# Exploring a minibinder against a TIM barrel protein

The target is a xylose isomerase-like TIM barrel domain-containing protein from Hungatella hathewayi.

Target sequence, possibly one domain of the protein: MPMNEDNWETWLHDIRKYSDWLGLEFSQTHPNFFEMFNPDTSGYEWNQEKVRRGIIGSGILGAKWAVFHIGTVCRADGSIDDEESLKANVEYLRPLLKLAHEHGVGLAFENLGANSFARIPENLIRLVDELDDDAAGICWDFGHANIMKLNQTESLRKIGKRLKATHIADNHGEMDEHLPPFFGNINWKEMVHCLREIEYEGDFTYEIQNITRNLPDEHRDTLIRYFVELGEYTLSL

Starting binder, 74 residues: RRRRYRIRLDGGSITVVEDDDDDDDDDDLELFLFALAFAAYLFEDSGFVRRIAISFGDDDDITIKISFPFPDFR

Structure prediction before any mutation:
Amino acid sequence: MPMNEDNWETWLHDIRKYSDWLGLEFSQTHPNFFEMFNPDTSGYEWNQEKVRRGIIGSGILGAKWAVFHIGTVCRADGSIDDEESLKANVEYLRPLLKLAHEHGVGLAFENLGANSFARIPENLIRLVDELDDDAAGICWDFGHANIMKLNQTESLRKIGKRLKATHIADNHGEMDEHLPPFFGNINWKEMVHCLREIEYEGDFTYEIQNITRNLPDEHRDTLIRYFVELGEYTLSL
Amino acid sequence: RRRRYRIRLDGGSITVVEDDDDDDDDDDLELFLFALAFAAYLFEDSGFVRRIAISFGDDDDITIKISFPFPDFR
């Protein structure tokens, strides 16, 4: 793993040089996530260093947004404490936002599942507004929102210009199935229309995986090309 | 020193996976560059700007994901 090596910066510069030659651009990265608010966790300091390298590396690659999972504080009974979670995230993220600014990178906070502070858009909006920093934004994962039974168009309208990245995955509203658009029950025409309405300027980034896991190798090339075509179709709606 | 790597295609993802117990890491850059070239190949006929996302996850795997510029399709 190049991010774990002593020469990780040199490797990323070489990768950037080659991607430039190929005409590829990096739209976003996804640094590692870990138990941010539990310093007794094994490998805590190393995970913090990996996040730092991920942010710096995003700048080297020319990605504008690093997608980030924020932390959650729970009460003694295991319930989520939204007010303490907000405070903890603000305190933890301010130094990371400073680092991100220094490298020309923004942090896009992703909506998550039921066990997270990030389970509802209101919490993400409060966090971004409290941070009050152009380098802070929101990543919207449509699959996560569908499992949470959120009104996604209402959520996206409230998020507005804070929306900087998207994760595209479909499901049937129960499990994070990572299906292509139209293979679950999300109304993609409505979603694309809503993204246009709020004048979203970021990318439509696939989080489609595991669907071909059992497919023989000789049939996988055809499907990944189809998923490229499906994405283009989805964006044309 | 020859490493056995392969590219695993999984939905919209391109993953570089080590295929044996070889512990030589010198070629990891070359495999990632090959995965980038394969991603560029996938976009050869698309007509969209060539864009990708990268995950730096906890796994030893490197995952490249397809990314589409949203404003360009209007």
């Amino acid at each position: 793993m190049p991010m774990n090596e002593d020469n990780w910066e040199t490797w990323l510069h070489d990768i950037r040089k080659y991607s430039d030659w190929l005409g590829l651009e990096f739209s976003q990265t996804h640094p590692n996530f870990f138990e941010m608010f539990n310093p007794d966790t094994s490998g805590y300091e190393w995970n913090q260093e990996k996040v730092r390298r991920g942010i710096i590396g995003s700048g080297i690659l020319g990605a504008k947004w690093a997608v980030f999972h924020i932390g959650t504080v729970c009460r003694a009974d295991g319930s989520i404490d939204d007010e303490e979670s907000l405070k903890a995230n603000v305190e933890y993220l301010r130094p990371l936002l400073k680092l991100a600014h220094e490298h020309g990178v923004g942090l896009a906070f992703e909506n998550l599942g039921a066990n997270s502070f990030a389970r509802i858009p209101e919490n993400l909006i409060r966090l971004v507004d409290e941070l009050d920093d152009d380098a802070a934004g929101i990543c919207w994962d449509f699959g996560h929102a569908n499992i949470m039974k959120l009104n996604q168009t209402e959520s996206l309208r409230k998020i507005g210009k804070r929306l900087k990245a998207t994760h595209i995955a479909d499901n049937h509203g129960e499990m994070d199935e990572h299906l292509p658009p139209f293979f679950g029950n999300i109304n993609w025409k409505e979603m694309v229309h809503c993204l246009r309405e709020i004048e979203y300027e970021g990318d439509f980034t696939y989080e489609i995986q595991n669907i071909t896991r059992n497919l023989p190798d000789e049939h996988r090339d055809t499907l990944i090309r189809y998923f490229v075509e499906l994405g283009e179709y989805t964006l044309s709606l | 020193r020859r490493r056995r790597y392969r590219i695993r295609l999984d939905g919209g993802s391109i993953t570089v996976v080590e295929d044996d117990d070889d512990d030589d890491d010198d070629d990891d850059l070359e495999l990632f560059l090959f995965a980038l070239a394969f991603a560029a190949y996938l976009f050869e006929d698309s007509g969209f700007v060539r864009r990708i996302a990268i995950s730096f996850g906890d796994d030893d795997d490197i995952t490249i994901k397809i990314s589409f510029p949203f404003p360009d399709f209007r």

The site includes two stretches of target strand, E25 to Q28 and D203 to E207, with neighboring loops and helices. Binder strands 3 and 4 pair with these stretches, while binder helix 1 lies against target residues such as I15, Y18 and I224.

All structures and binding outcomes here come from computational prediction, not from measurement. Each trial alters the baseline, the best design so far. Substituted positions always belong to the binder, and the residues they touch belong to the target.

## 1. Positions 32 and 54

The substitutions are F to K at position 32 and I to V at position 54. In helix 1, F32 rests on I15; in strand 3, I54 contacts F26 and pairs its backbone with Q28 and H30.

Put simply, the pair is predicted to make this binder stick less tightly, and the baseline stays. The variant cannot be placed reliably, so its contacts are unknown. A charge beside nonpolar I15 or reduced packing against F26 could be responsible.

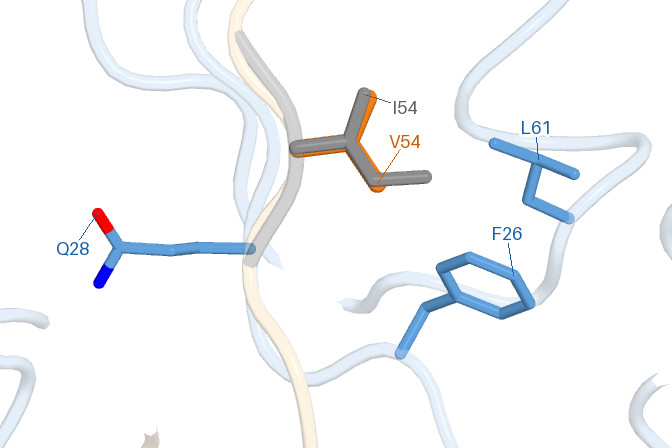
I to V at position 54 near target F26, Q28 and L61, with the old side chain gray, the new one orange and target residues blue. Throughout, dashed lines are the polar contacts of just the one model drawn; the discussion ignores those that don't recur across predictions.

## 2. Positions 28 and 65

Here D to A at position 28 and K to H at position 65 are examined. D28, in helix 1, only grazes M1 and W11, while K65, in strand 4, forms a salt bridge with E207.

Predicted binding is enhanced, and this becomes the baseline. A28 packs against P2, H65 hydrogen-bonds to the Y206 backbone, and binder D60 gains contacts with M1 and N4. Removing a charge near nonpolar residues may help, but neither substitution is tested alone.

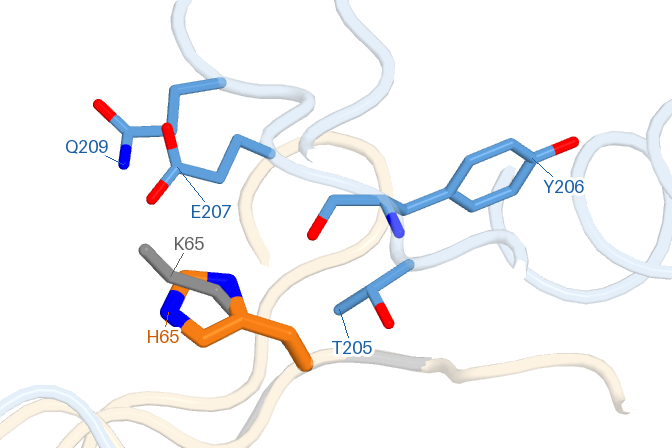
K to H at position 65, with target T205, Y206, E207 and Q209.

## 3. Position 36

The substitution is L to I at position 36, where the helix 1 leucine lies against Y18 and L24.

Within the binder, this change leaves predicted affinity about the same and is not kept. I36 touches I15 and L24, and binder A37 picks up Y18. This greasy patch seems to accept either isomer.

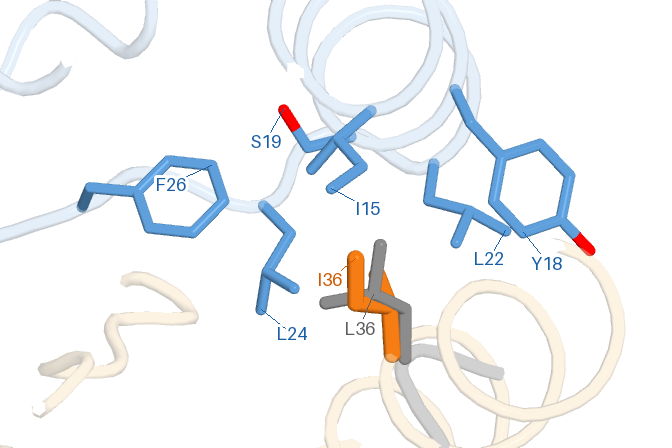
L to I at position 36, with target I15, Y18, L22, L24 and F26.

## 4. Positions 9, 36, 65 and 70

This trial combines L to W at position 9, L to I at position 36, H to S at position 65 and F to H at position 70. L9, in strand 1, touches R220 and D221; L36 touches Y18 and L24; H65 bonds to Y206. Loop residue F70 nestles among V192, L195, R196, Y200 and L235 and pairs with the G202 backbone.

The set is predicted to loosen binding and is dropped. W9 loses the backbone bond to R220, S65 scarcely reaches Y206, and H70 leaves the pocket for Y200 and E201. I36 stays well packed and is neutral alone, so the cost probably lies among the other three.

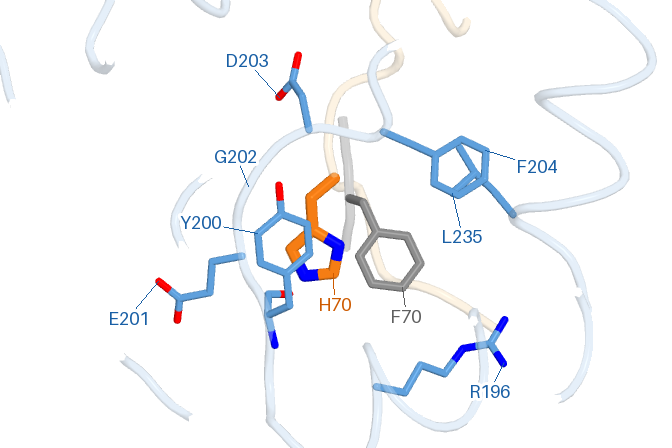
F to H at position 70, with target R196, Y200, E201, G202 and L235.

## 5. Position 18

Here E to L at position 18 is examined. This strand 2 glutamate has no lasting contact with the target.

Predicted binding is essentially unaffected, and the baseline stands. L18 finds no steady partner either, which likely explains the indifference.

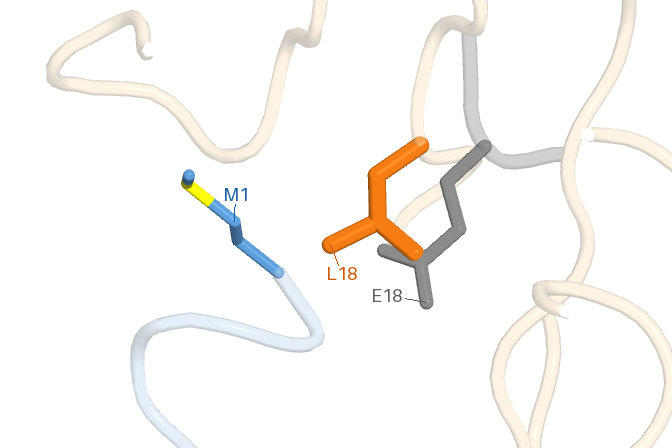
E to L at position 18, with target M1.

## 6. Positions 10 and 53

The substitutions are D to L at position 10 and A to E at position 53. D10, in strand 1, touches Q209 and hydrogen-bonds to the N210 backbone; A53, in strand 3, sits against Q28.

Together they decrease the binder's predicted affinity and are discarded. L10 loses the N210 bond, and binder G12 and S13 lose theirs to I208. E53 bonds to Q28 and H167 but brings its negative charge close to E207. Lost anchoring and repulsion are both plausible causes.

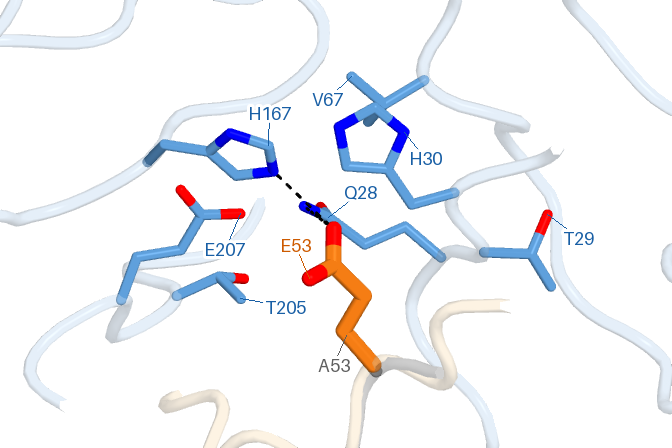
A to E at position 53, with target Q28, T29, H167, T205 and E207.

## 7. Position 12

The substitution is G to A at position 12, a loop residue whose backbone pairs with I208.

Put simply, alanine is predicted to make the binder stick more tightly, and it joins the baseline. A12 keeps the backbone bond and packs against Y206, I208 and F227. Its methyl group probably fills a small hydrophobic gap, and alanine may also stiffen the loop.

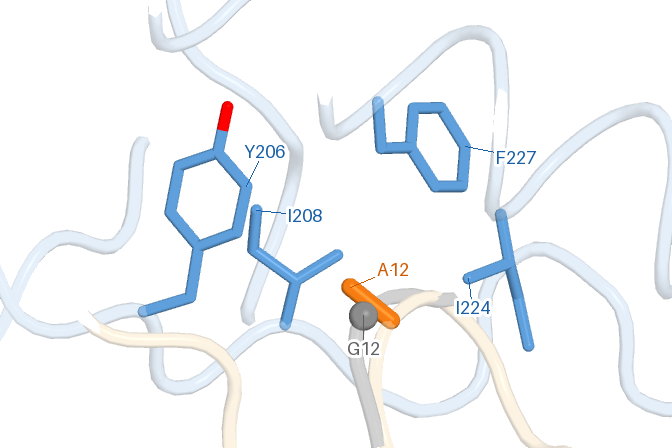
G to A at position 12, with target Y206, I208, I224 and F227.

## 8. Position 66

Here I to E at position 66 is examined. In strand 4, I66 pairs with the Y206 backbone and packs against Y206 and V228.

Predicted binding is diminished, so isoleucine stays. E66 keeps the same partners, so lost contacts at this position do not explain the result. More likely, a carboxylate pays for shedding water in a nonpolar setting with no positive partner.

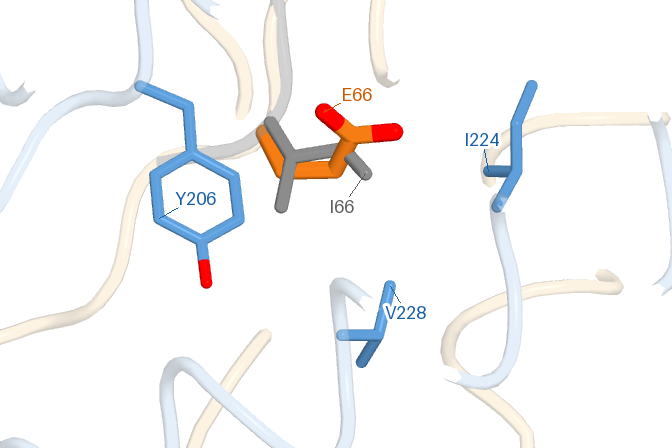
I to E at position 66, with target Y206, I224 and V228.

## 9. Positions 48, 50, 52 and 73

The substitutions are F to H at position 48, R to K at position 50, I to V at position 52 and F to Y at position 73. In the loops, F48 touches E232 and L235, R50 bonds to the L22 and E25 backbones, and F73 touches L235. I52, in strand 3, covers L24 and F26 and pairs with E25 and S27.

The combination increases predicted affinity, and all four enter the baseline. H48 hydrogen-bonds to E232, K50 keeps the E25 pairing but not the L22 bond, V52 retains isoleucine's contacts, and Y73 only brushes the target. Binder I14 and F38 now reach I224. A polar partner may suit E232 better than phenylalanine, though the credit cannot be divided.

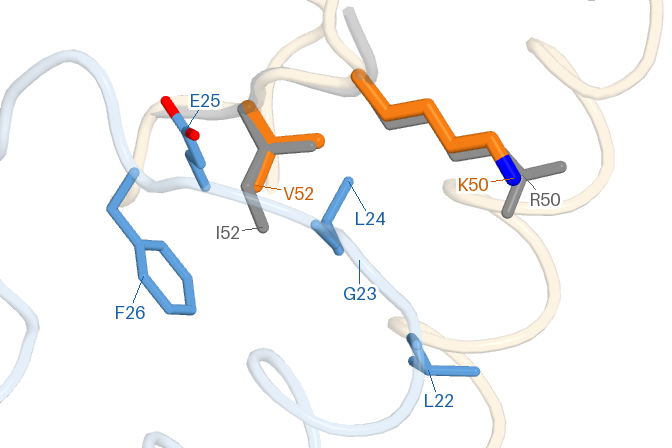
I to V at position 52 and R to K at position 50, with target L22 through F26.

## 10. Positions 33 and 51

This trial pairs L to Q at position 33 with R to H at position 51. L33, in helix 1, touches I15 and Y18; R51, in strand 3, forms salt bridges with E25 and D203.

The binder is predicted to stick about as before, and neither substitution is kept. Q33 retains Y18 and H51 hydrogen-bonds to D203, while binder L36 takes up I15. Such compensation may make the salt bridges dispensable.

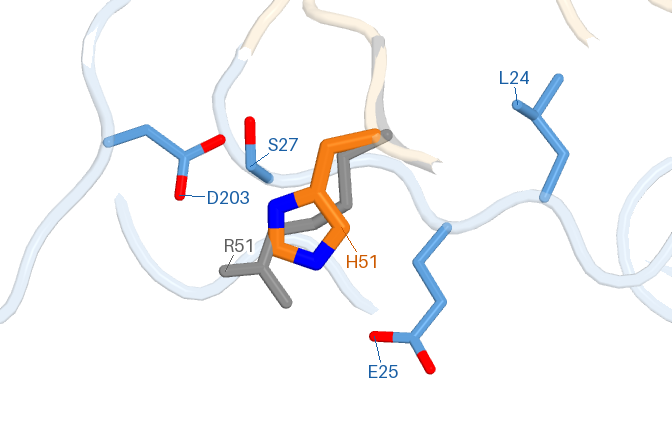
R to H at position 51, with target L24, E25, S27 and D203.

## 11. Position 40

Here A to R at position 40 is examined. A40, in helix 1, touches L22.

Predicted binding is largely unaffected, and alanine remains. R40 bonds to the L22 backbone and reaches L24, but binder S46 and H48 lose their bonds to E232. The gains and losses may cancel.

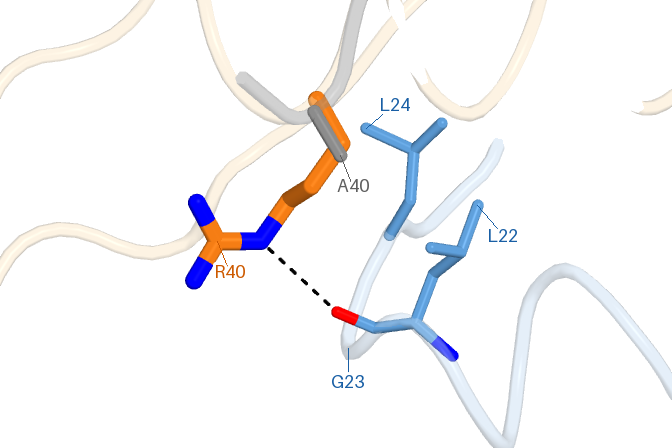
A to R at position 40, with target L22, G23 and L24.

## 12. Positions 52 and 53

The substitutions are V to A at position 52 and A to P at position 53, both in strand 3. V52 covers L24 and F26 and pairs with E25 and S27; A53 touches Q28.

This change sharply decreases predicted affinity and is rejected. A52 loses F26 and the backbone bonds to S27, while P53 touches Q28 and T205. Proline lacks an amide hydrogen and restricts the backbone, so it may distort the paired strand, though the smaller side chain at 52 could also contribute.

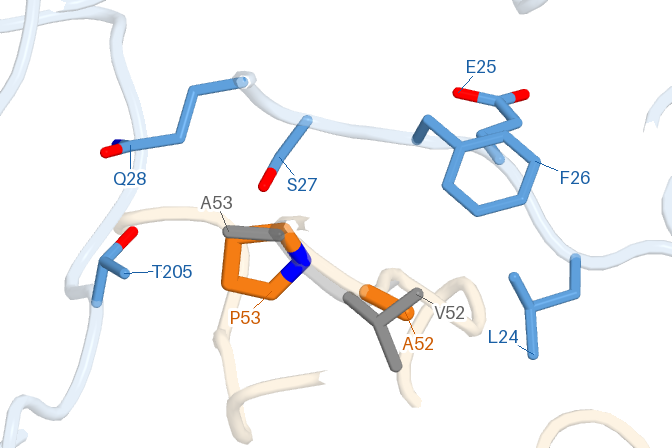
V to A at position 52 and A to P at position 53, with target L24 through Q28 and T205.

## 13. Positions 23 and 32

This trial makes D to E at position 23 and F to M at position 32. Loop residue D23 hardly reaches E5, while F32 lies against W11 and I15.

Put simply, the binder is expected to stick about as tightly, so the baseline holds. E23 has no stable contact, and M32 keeps both partners. Nonpolar bulk, with or without a ring, appears sufficient at 32.

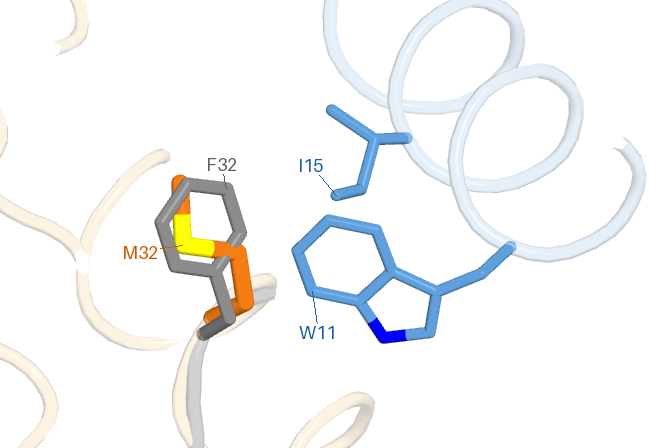
F to M at position 32, with target W11 and I15.

## 14. Positions 51 and 54

Here R to H at position 51 and I to Y at position 54 are examined. R51 forms salt bridges with E25 and D203; I54 touches F26 and pairs with Q28 and H30.

Predicted binding is diminished, and the pair is dropped. H51 again bonds to D203. Y54 keeps the pairing and reaches L61, but binder S13, I14 and A37 lose contacts. Since H51 is tolerated in trial 10, suspicion falls on tyrosine, which may be too bulky here.

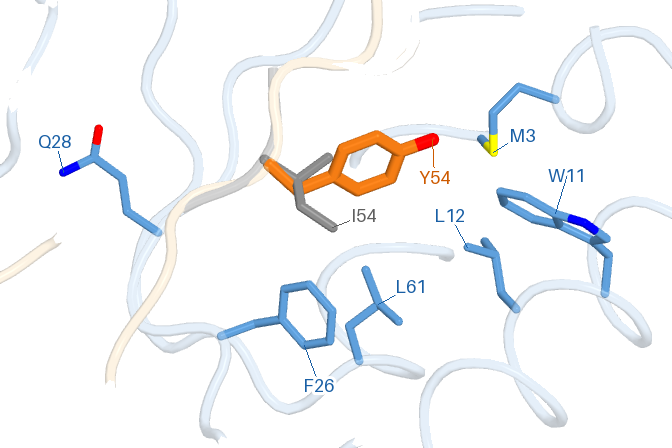
I to Y at position 54, with target M3, W11, L12, F26, Q28 and L61.

## 15. Positions 10, 23, 58 and 70

The substitutions are D to P at position 10, D to Y at position 23, D to E at position 58 and F to L at position 70. D10 bonds to N210, and F70 fills its pocket by V192 and L195. Loop residues D23 and D58 are marginal, near E5 and near F33 and K50, respectively.

The set greatly decreases predicted affinity and is not kept. P10 loses Q209 and N210, and binder L9 lets go of R220 and D221. L70 loses V192, L195, R196 and the G202 bond. Y23 remains peripheral, and E58 touches F33. Positions 10 and 70 are the likeliest causes, though neither is isolated.

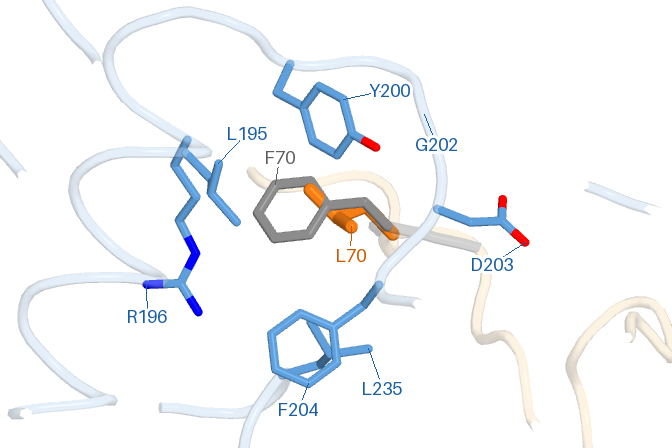
F to L at position 70, with target L195, R196, Y200, D203, F204 and L235.

## 16. Position 56

The substitution is F to N at position 56. In strand 3, F56 packs against M3 and T29 and pairs with the H30 backbone.

Asparagine is predicted to make the binder stick less tightly, so phenylalanine stays. N56 keeps the pairing but trades M3 and T29 for N32. A small polar amide probably cannot replace the ring's packing.

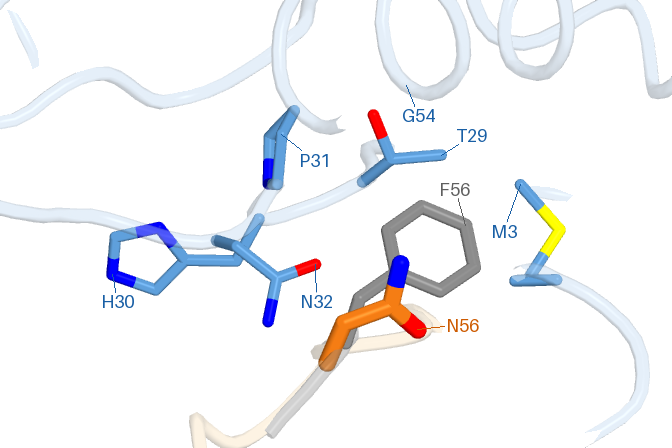
F to N at position 56, with target M3, T29, H30, P31 and N32.

## 17. Position 68

Here F to L at position 68 is examined. In strand 4, F68 pairs with F204 and packs against F204, Y206, V228, G231, E232 and L235.

Predicted binding is about the same, and the baseline is unchanged. L68 keeps the pairing but packs only against G231 and L235. New bonds from binder Y73 to R196 and L235 may offset the lost packing.

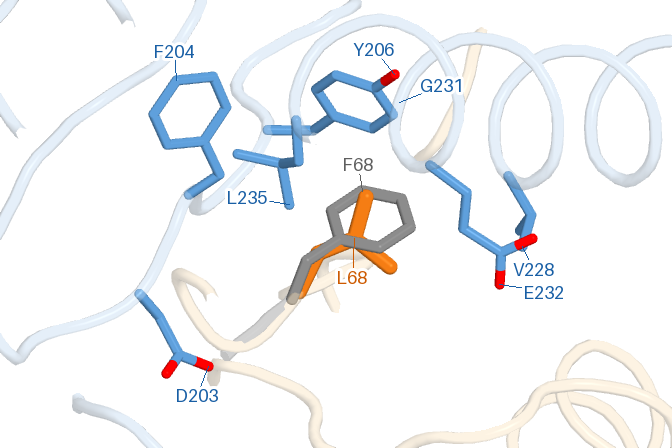
F to L at position 68, with target F204, Y206, V228, G231, E232 and L235.

## 18. Positions 41 and 51

The substitutions are Y to E at position 41 and R to I at position 51. Y41, in helix 1, packs against and hydrogen-bonds to R225; R51 forms salt bridges with E25 and D203.

The change does not appreciably alter predicted affinity and is not kept. E41 forms a salt bridge with R225, while I51 simply rests on E25 and S27. Either the charge at 51 matters little or the new bridge compensates.

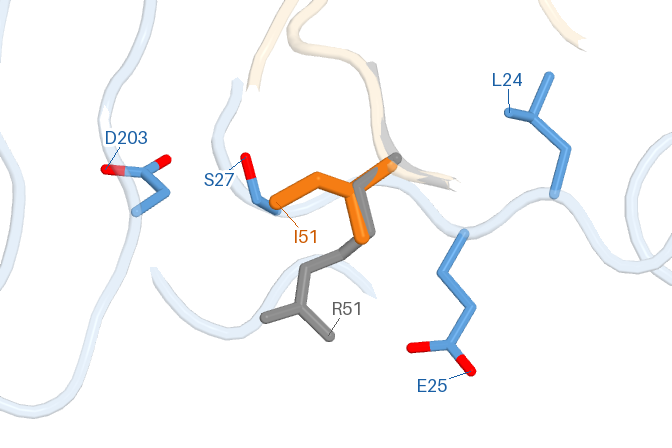
R to I at position 51, with target L24, E25, S27 and D203.

## The resulting design

The best design carries the substitutions from trials 2, 7 and 9: A12, A28, H48, K50, V52, H65 and Y73. It is predicted to bind far better than the start, with a confidently modelled interface.

Final sequence: RRRRYRIRLDGASITVVEDDDDDDDDDALELFLFALAFAAYLFEDSGHVKRVAISFGDDDDITIHISFPFPDYR

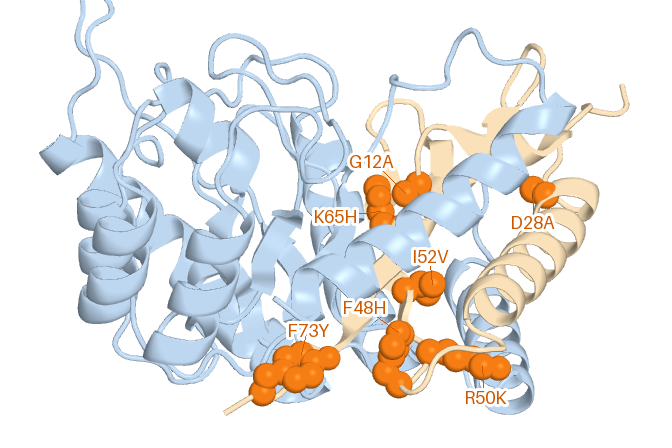
The whole final complex, with the target pale blue, the binder pale orange and side chains that differ from the start as orange spheres.

## What this target wants

The predictions favor intact backbone pairing: binder positions 50 to 56 along target E25 to H30, and 66 to 70 along target Y206 to G202. Nonpolar side chains accompany this pairing. The clearest single-substitution evidence supports alanine over glycine at 12, isoleucine over glutamate at 66 and phenylalanine over asparagine at 56.

Combined substitutions suggest, less firmly, keeping aspartate at 10, valine or isoleucine at 52, alanine at 53, isoleucine at 54 and phenylalanine at 70. Histidines at 48 and 65 supply hydrogen bonds in the best design, but their separate value is untested.

There is more freedom elsewhere. Binder positions 32, 36 and 68 accept the similar nonpolar side chains tried, while 18, 33, 40, 41 and 51 tolerate changes in polarity or charge.

The predictions argue against charge on nonpolar patches, an acid at 53 near target E207, and proline in the contacting strands. Extra contacts alone do not ensure better predicted binding; what seems to count is a side chain that suits its surroundings and leaves the backbone pairing undisturbed.